Student: The target is a phosphohistidine phosphatase from Hyphomicrobiales: MRRLLLLRHAKTEPAAPTLEDRTRALIERGRKDAGKIGAYMETHALVPDRVVLSPAKRVQETWKYMASAFKRAPGATTSEQIYAATPHDVLAVILGTPAPAHSLLIVGHNPSLHEVALMLVASGDIDAREMLREKLPTAGLVIIDFAFDDWSKVHPQCGRLERFITPKTLEVGTR

The starting nanobody, numbered sequentially along its chain, is: EVQLVESGGGLVQAGGSLRLSCVASGITIENAVLAWYRQPPGNERDWVATIFLDLKWYADSVKGRFTVSRDNAKNTLYLQMNSLEPEDTATYYCWDILRMIWGQGTLVTVSS

Predicted structure:
């Protein structure tokens, strides 16, 4: 079994014509949401073996605040491939993941993360799948389980949506 | 309006070959994630093959016998089916995974 975790970066300042996109930072709500997702992952044994990050500041900060909740945070690799990525770019990172990594977290951006999630998921809780189809929000965490022991075998429609966690679902305390 | 239209199904003897076509309209298939599924009589739909850009994937039951391809100029997805077996008898559908759009299907019957 292999576990893929996809996380859209947390909430940021709005885009502005005078600001370089890479440098957009999290706002306070985004920092709090990243911490909440991190705490959830720690208490539910979801800390990944391998982490790949976009170089964007909003992703780096999302990881920083999220990882602060981990008792033992894994190392993270930054990949230019995840910034302004196509779904093909994200899929290439997944397919190239070394076999010793049993779980992989990618922190990145829409639309590519959302499209990869929809591409890979074929089963799981119906309500969670419908919520995912509608939106992958900022700080939304998608967990997909594969029956394979080799990341190179991952293909469209081979995954089971194990859970879909958002800041909103954590505030309600359900699902 | 987005439509996917399959054609090329028919009756063929075991060991024979068929080529299915799926013509797309209302979208450009070049960057689409496109799949072939099949529904044997009285059964659920089964995945057959997927193509995305230069990537292709096949179900174990068809590896080495079936080839998925596309022609971007004709906006058409293909499934070349060789060494057909009676178990390949099904209605074959093309599907755009991300848009969740199915074709109407084309029936393939493989006689023993």
């Amino acid at each position: 079994m292999r576990r893929l975790l996809l996380l859209r970066h947390a909430k940021t300042e709005p885009a502005a014509p005078t600001l370089e996109d890479r440098t957009r930072a999290l706002i306070e709500r985004g920092r709090k949401d990243a911490g909440k997702i991190g705490a959830y992952m720690e208490t539910h044994a979801l800390v990944p073996d391998r982490v790949v990050l976009s170089p964007a500041k909003r992703v780096q900060e999302t990881w920083k605040y999220m990882a602060s909740a981990f008792k033992r945070a894994p190392g993270a690799t930054t990949s230019e491939q995840i910034y302004a990525a196509t779904p093909h770019d994200v899929l290439a990172v997944i397919l190239g993941t070394p076999a010793p990594a049993h779980s992989l977290l990618i922190v990145g951006h829409n639309p590519s993360l959302h499209e990869v999630a929809l591409m890979l998921v074929a089963s799981g809780d119906i309500d969670a799948r419908e919520m995912l189809r509608e939106k992958l929000p900022t700080a939304g965490l998608v967990i997909i389980d594969f029956a394979f022991d080799d990341w190179s075998k991952v293909h469209p429609q081979c995954g089971r949506l194990e859970r879909f966690i958002t800041p909103k679902t954590l505030e309600v305390g359900t699902r | 309006e987005v439509q996917l239209v399959e054609s090329g199904g028919g009756l063929v003897q075991a060991g024979g070959s068929l080529r299915l076509s799926c013509v797309a309209s209302g979208i450009t298939i070049e960057n689409a994630v496109l799949a072939w599924y099949r529904q044997p009589p009285g059964n659920e739909r089964d995945w057959v093959a997927t193509i995305f850009l230069d990537l292709k994937w096949y179900a174990d039951s068809v590896k080495g016998r079936f080839t998925v391809s596309r022609d971007n100029a004709k906006n058409t997805l293909y499934l070349q089916m060789n060494s057909l077996e009676p178990e390949d008898t099904a209605t074959y559908y093309c599907w755009d995974i991300l848009r969740m759009i199915w074709g109407q299907g084309t029936l393939v019957t493989v006689s023993s």

Tutor: All structures and binding effects here are computed predictions, not laboratory measurements.

Student: What happens with L53P and L55G together in the binder's CDR2?

Tutor: Predicted affinity is far lower. Both leucines rest against the target's His88, and without them no reliable binding pose emerges. Proline restricts the backbone while glycine loosens it and removes a side chain, so either could unsettle the loop. The parent sequence stays.

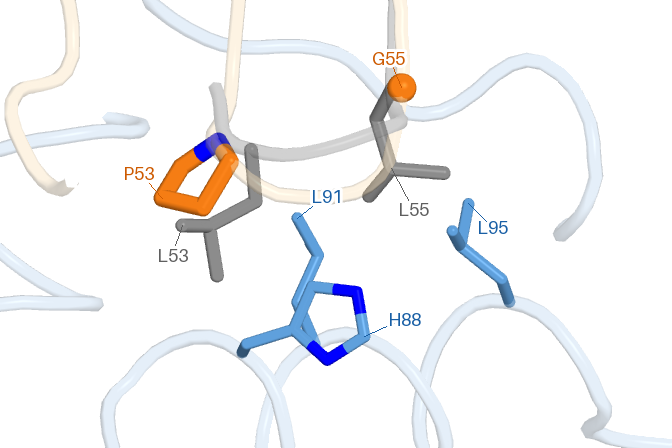
L53P and L55G are overlaid on the parent's pose near His88, Leu91 and Leu95, with old side chains gray, new ones orange and target residues blue. In every panel, a dashed line is a polar contact in that particular model; the text follows the consensus of the predictions, so the two can differ.

Student: What about L55F alone?

Tutor: It is predicted to be beneficial and joins the parent sequence. Leu55 meets only the target's His88, whereas phenylalanine also reaches Leu91, Ala92 and Leu95. The broad ring probably covers more of this helix's hydrophobic face.

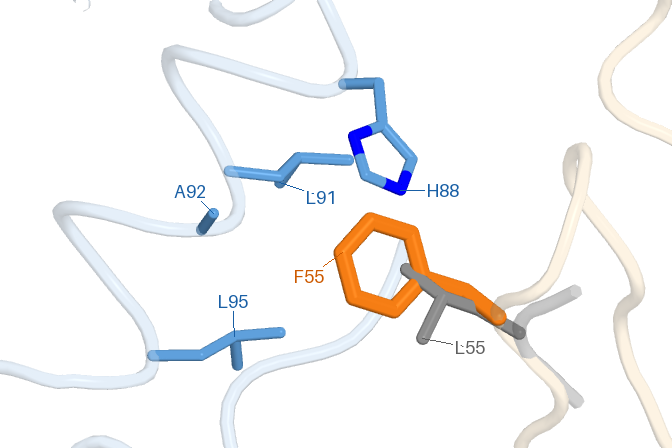
L55F is shown with the target's His88, Leu91, Ala92 and Leu95.

Student: How does V33T in CDR1 fare?

Tutor: The calculation disfavors it, so valine stays. Threonine still lies against the target's Met119 and Pro156, but swaps a methyl for a hydroxyl, which may suit these nonpolar neighbors poorly. The binder's Phe55 also loses touch with the target's Ala92.

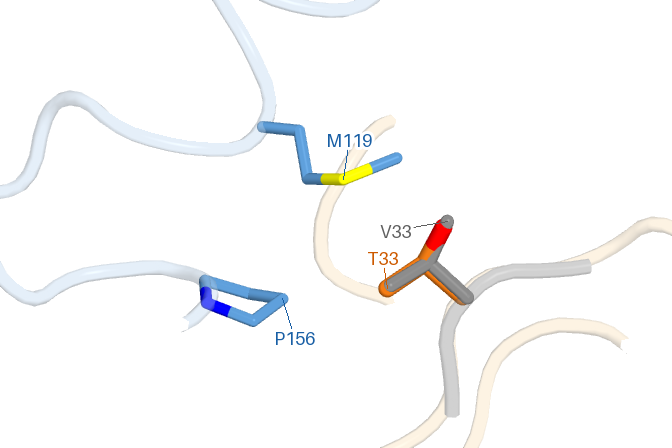
V33T appears beside the target's Met119 and Pro156.

Student: And F52Y in CDR2 with M100E in CDR3?

Tutor: Predicted affinity is higher, and both enter the parent sequence. Tyr52 keeps phenylalanine's contacts with the target's Pro87, His88, Leu91 and Met119, and adds a hydrogen bond to the His88 backbone. Glu100 forms a salt bridge with the target's Arg133, where methionine only packed, although the binder's Leu98 loses its backbone hydrogen bond to that arginine. Either mutation, or both, could explain the gain.

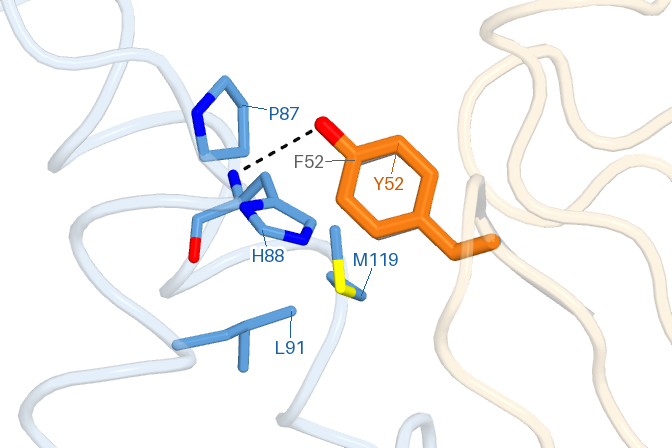
F52Y is drawn among the target's Pro87, His88, Leu91 and Met119.

Student: What does Y52H do?

Tutor: It is predicted to be strongly deleterious, so Tyr52 remains. Histidine only grazes the target's Pro87 and Met119, and the backbone hydrogen bond disappears. The binder's Trp57 picks up the target's Leu91, but that apparently cannot make up for a smaller, more polar ring.

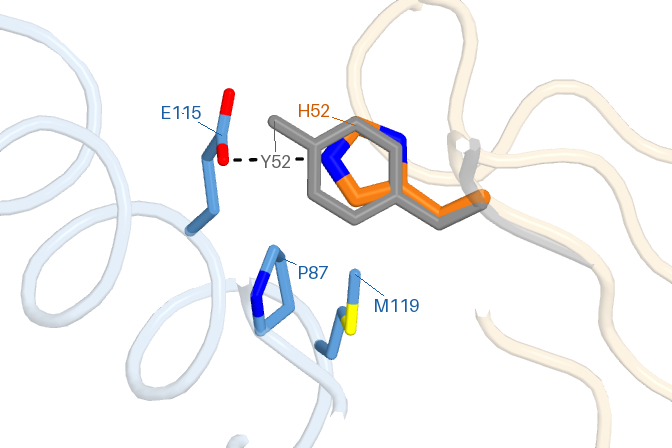
Y52H is shown near the target's Pro87, Glu115 and Met119, with the old binder overlaid on the new pose.

Student: What about D54L in CDR2?

Tutor: It is disfavored by the calculation and dropped. Asp54 packs against the target's His88 and hydrogen-bonds to it. Leucine cannot form that side-chain bond and finds no lasting contact, suggesting that this spot suits a polar group.

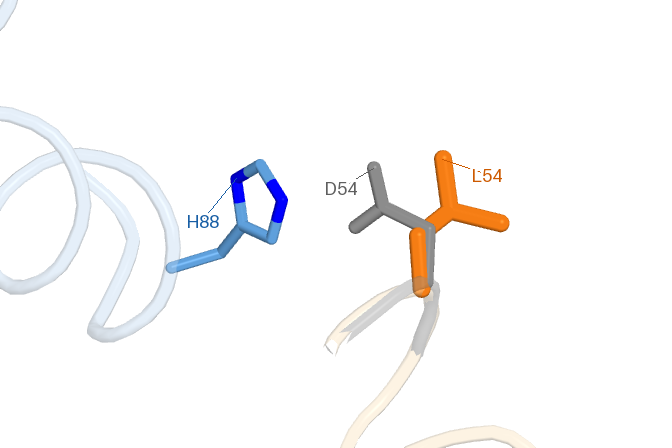
D54L appears with the target's His88.

Student: And V33A combined with D54T?

Tutor: Predicted affinity is much lower, and neither is kept. Thr54 preserves the hydrogen bond to the target's His88, though not the packing. Ala33 keeps the target's Met119 but no longer reaches Pro156, and the binder's Trp95 loses the target's Gln157. Thinner packing may be responsible, but the mutations' effects cannot be separated.

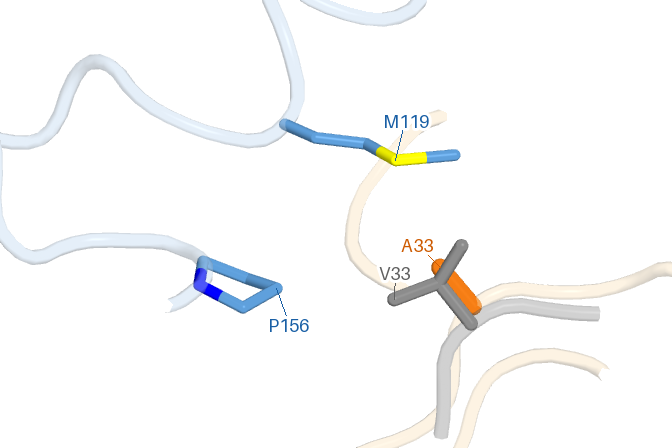
V33A is drawn beside the target's Met119 and Pro156.

Student: How does L98M in CDR3 turn out?

Tutor: The calculation favors it, and Met98 goes into the parent sequence. Both side chains contact the target's Leu118 and Met119, so the contacts alone don't explain the gain. The flexible, unbranched methionine may simply fit that hydrophobic surface more comfortably.

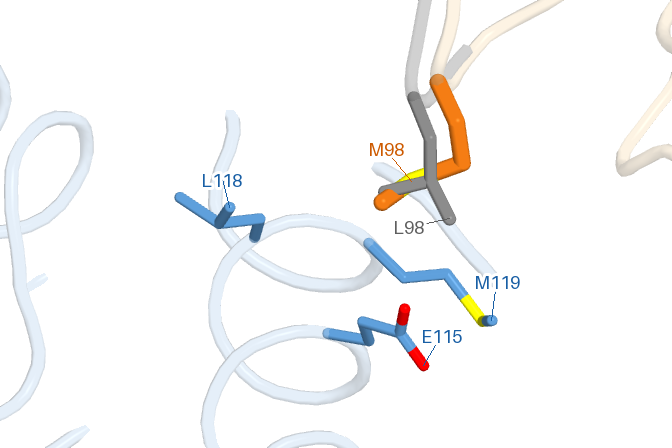
L98M is shown with the target's Glu115, Leu118 and Met119.

Student: What comes of Y52M with L53F?

Tutor: The pair is predicted to be highly deleterious and is set aside. Phe53 meets the target's His88 as leucine does. Met52 retains the target's Pro87, His88 and Met119, but gives up Leu91 and the backbone hydrogen bond. That points toward position 52, without clearing Phe53.

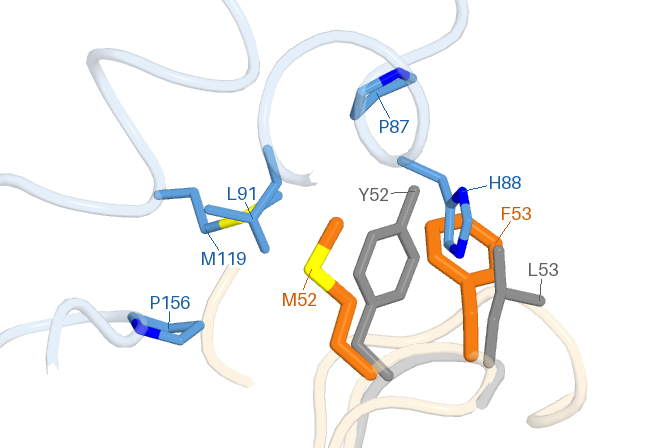
Y52M and L53F appear near the target's Pro87, His88, Leu91, Met119 and Pro156.

Student: And F55V?

Tutor: Predicted affinity is lower, so Phe55 stays. Valine just brushes the target's His88 and Leu95, losing Leu91 and Ala92. Since phenylalanine also outperforms leucine, this position seems to need reach as well as hydrophobicity.

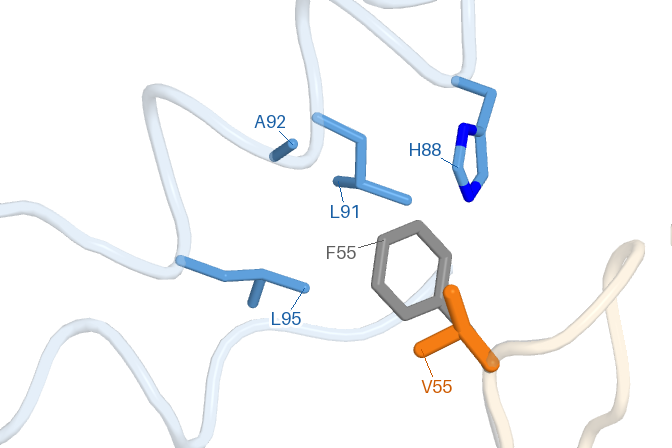
F55V is drawn with the target's His88, Leu91, Ala92 and Leu95.

Student: What about T50R and Y52M, both in CDR2?

Tutor: This variant is strongly disfavored by the calculation and discarded. Its pose is too uncertain to assign contacts. In the parent sequence, Thr50 sits against the target's Pro156, where a long, charged arginine might not fit. Tyr52's ring and hydroxyl are gone too, so arginine cannot be blamed alone.

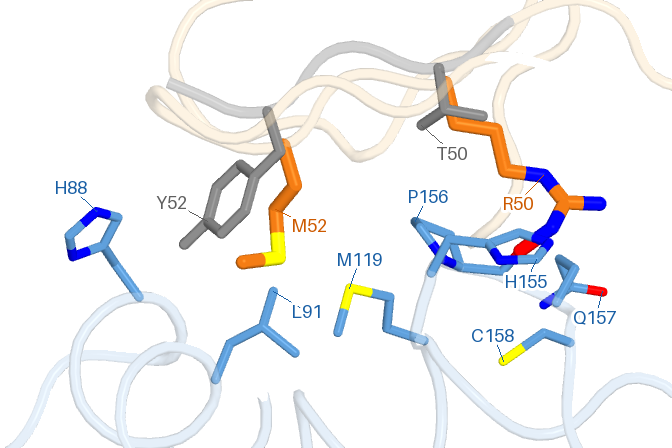
T50R and Y52M are shown near the target's His88, Leu91, Met119, His155, Pro156, Gln157 and Cys158.

Student: How do Y52K and E100H fare together?

Tutor: Predicted affinity falls sharply, and the parent sequence stands. No dependable pose is found. Lysine brings a charge to tyrosine's largely nonpolar site, while histidine removes the negative charge that pairs with the target's Arg133. Either could hurt.

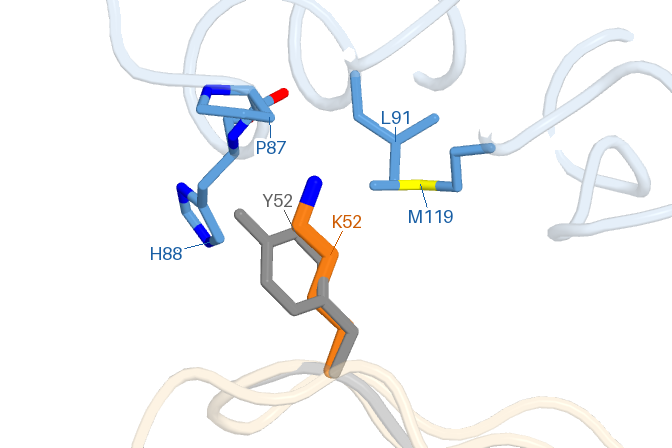
Y52K is overlaid on the parent's pose among the target's Pro87, His88, Leu91 and Met119.

Student: And Y52D with W95F in CDR3?

Tutor: Together they are predicted to be severely deleterious, and neither carries forward. Asp52 contacts and hydrogen-bonds to the target's His88 but loses tyrosine's other partners. Phe95 hardly reaches the target's Gln157, which tryptophan packs against. The disturbance seems to spread: the binder's Asp54 loses its bond to His88, and its Phe55 loses the target's Leu91 and Ala92.

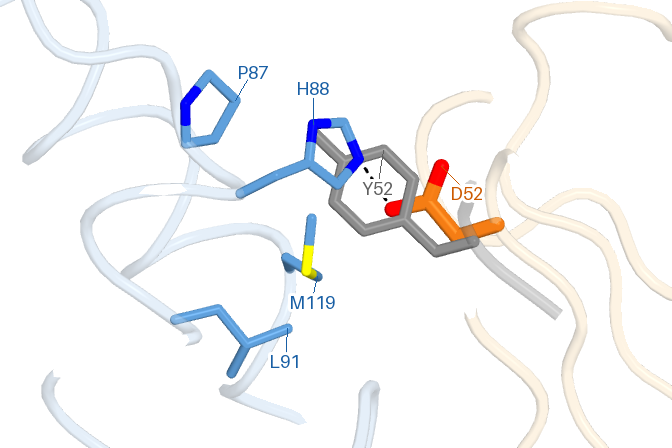
Y52D appears with the target's Pro87, His88, Leu91 and Met119.

Student: What does Y52V do?

Tutor: The calculation strongly disfavors it, so tyrosine stays. Of tyrosine's partners on the target, valine keeps only Leu91. The binder's Trp57 gains contacts with the target's Leu95 and Val154, but these apparently do not compensate. Valine is probably too short to span the site.

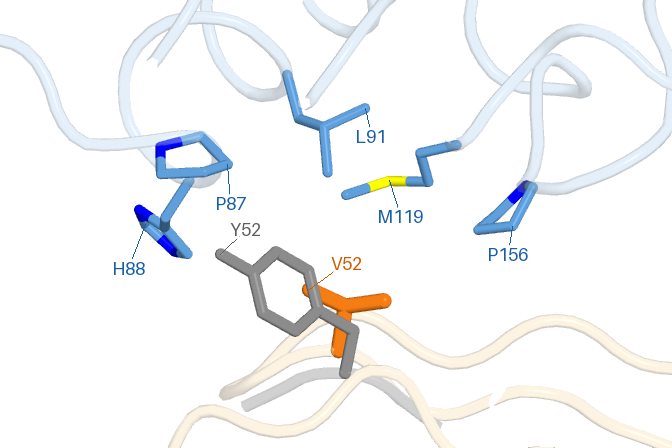
Y52V is drawn near the target's Pro87, His88, Leu91, Met119 and Pro156.

Student: What about L53G?

Tutor: It is predicted to be neutral, and the parent sequence keeps leucine. Glycine has only a faint contact with the target's His88, so leucine's packing there seems to contribute little. A visible contact is not always an important one.

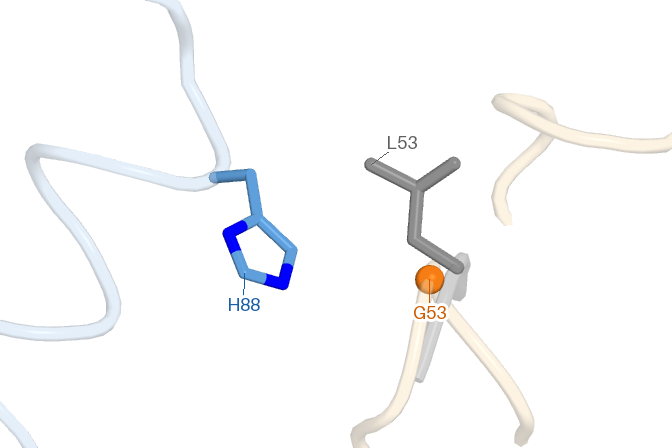
L53G is shown beside the target's His88.

Student: And W95Y?

Tutor: Predicted affinity is about the same, and Trp95 is retained. Tyrosine makes no consistent contact with the target, so tryptophan's packing against the target's Gln157 looks dispensable. This hints that position 52 drives the loss in the Y52D and W95F variant, though phenylalanine need not behave like tyrosine.

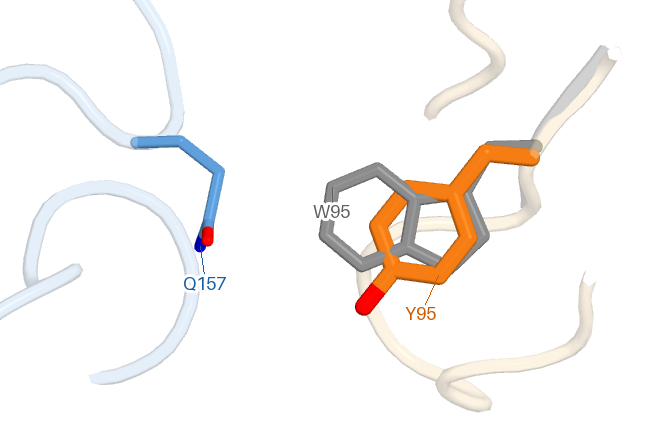
W95Y appears with the target's Gln157.

Student: How does Y52K fare by itself?

Tutor: Predicted affinity is far lower, so it is not adopted. Tyrosine's packing and hydrogen bond give way to a model with no trustworthy pose. Lysine alone is thus enough for a large predicted loss, and its earlier pairing with E100H says little about position 100.

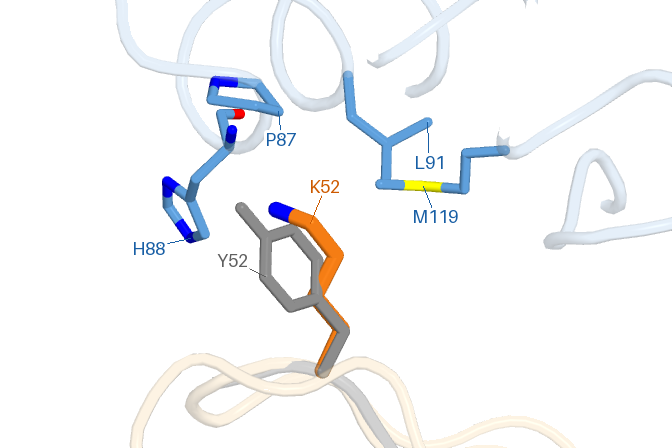
Y52K is superimposed on the parent's pose with the target's Pro87, His88, Leu91 and Met119.

Student: What about V33A with Y52W?

Tutor: The combination is predicted to be strongly deleterious, leaving the parent sequence unchanged. Trp52 contacts the target's Pro87, Leu91, Val116, Met119 and Pro156, but loses His88 and its backbone bond. Ala33 loses the target's Pro156, while the binder's Leu53 gains Pro87. The binder's Trp47, Asp54 and Trp95 also lose their respective contacts with the target's His155, His88 and Gln157. The bulky ring may shift the interface, though Ala33 could share the blame.

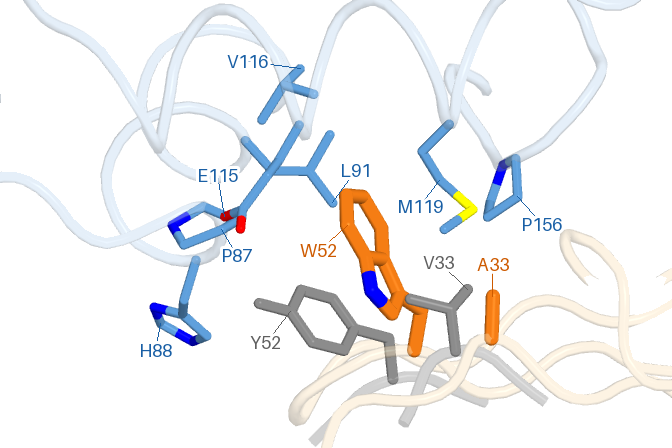
V33A and Y52W are drawn near the target's Pro87, His88, Leu91, Glu115, Val116, Met119 and Pro156.

Student: Which design comes out best overall?

Tutor: The one carrying F52Y, L55F, L98M and M100E, with a confidently modelled interface and much higher predicted affinity than the start: EVQLVESGGGLVQAGGSLRLSCVASGITIENAVLAWYRQPPGNERDWVATIYLDFKWYADSVKGRFTVSRDNAKNTLYLQMNSLEPEDTATYYCWDIMREIWGQGTLVTVSS

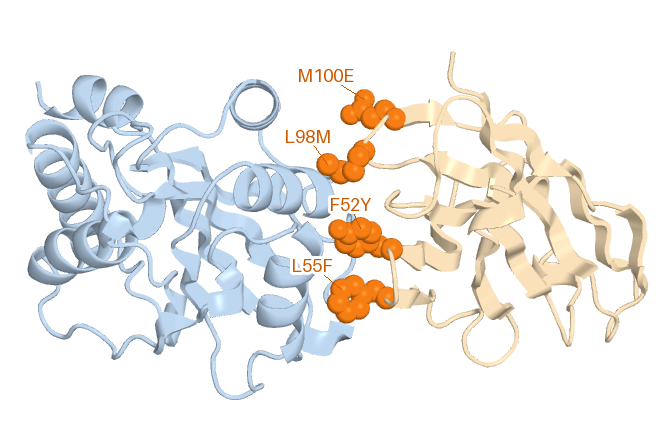
The whole final complex has the target in pale blue, the binder in pale orange and side chains that differ from the start as orange spheres.

Student: So what does this target want from a binder?

Tutor: The predictions favor covering its hydrophobic helical surfaces while satisfying nearby polar groups. In CDR2, they favor Tyr52 spanning the target's Pro87, His88, Leu91 and Met119 and bonding to the His88 backbone. Beside it, they favor a hydrogen-bonding Asp54 and a large, nonpolar Phe55 reaching the target's Leu91, Ala92 and Leu95.

Elsewhere they favor nonpolar Val33 against the target's Met119 and Pro156, and flexible Met98 against its Leu118 and Met119. Acidic Glu100 complements the target's Arg133, although its benefit is not separated from Tyr52's. The binder's Trp47, Thr50, Trp57 and Ile97 line the target's loop from Val154 to Gln157, but none is varied alone. Binder positions 53 and 95 appear more tolerant.

The predictions argue against shortening or charging the side chain at 52, putting leucine at 54, shrinking 55 or making 33 polar. Every variant that replaces Tyr52 has much lower predicted affinity, making it the clearest residue to preserve.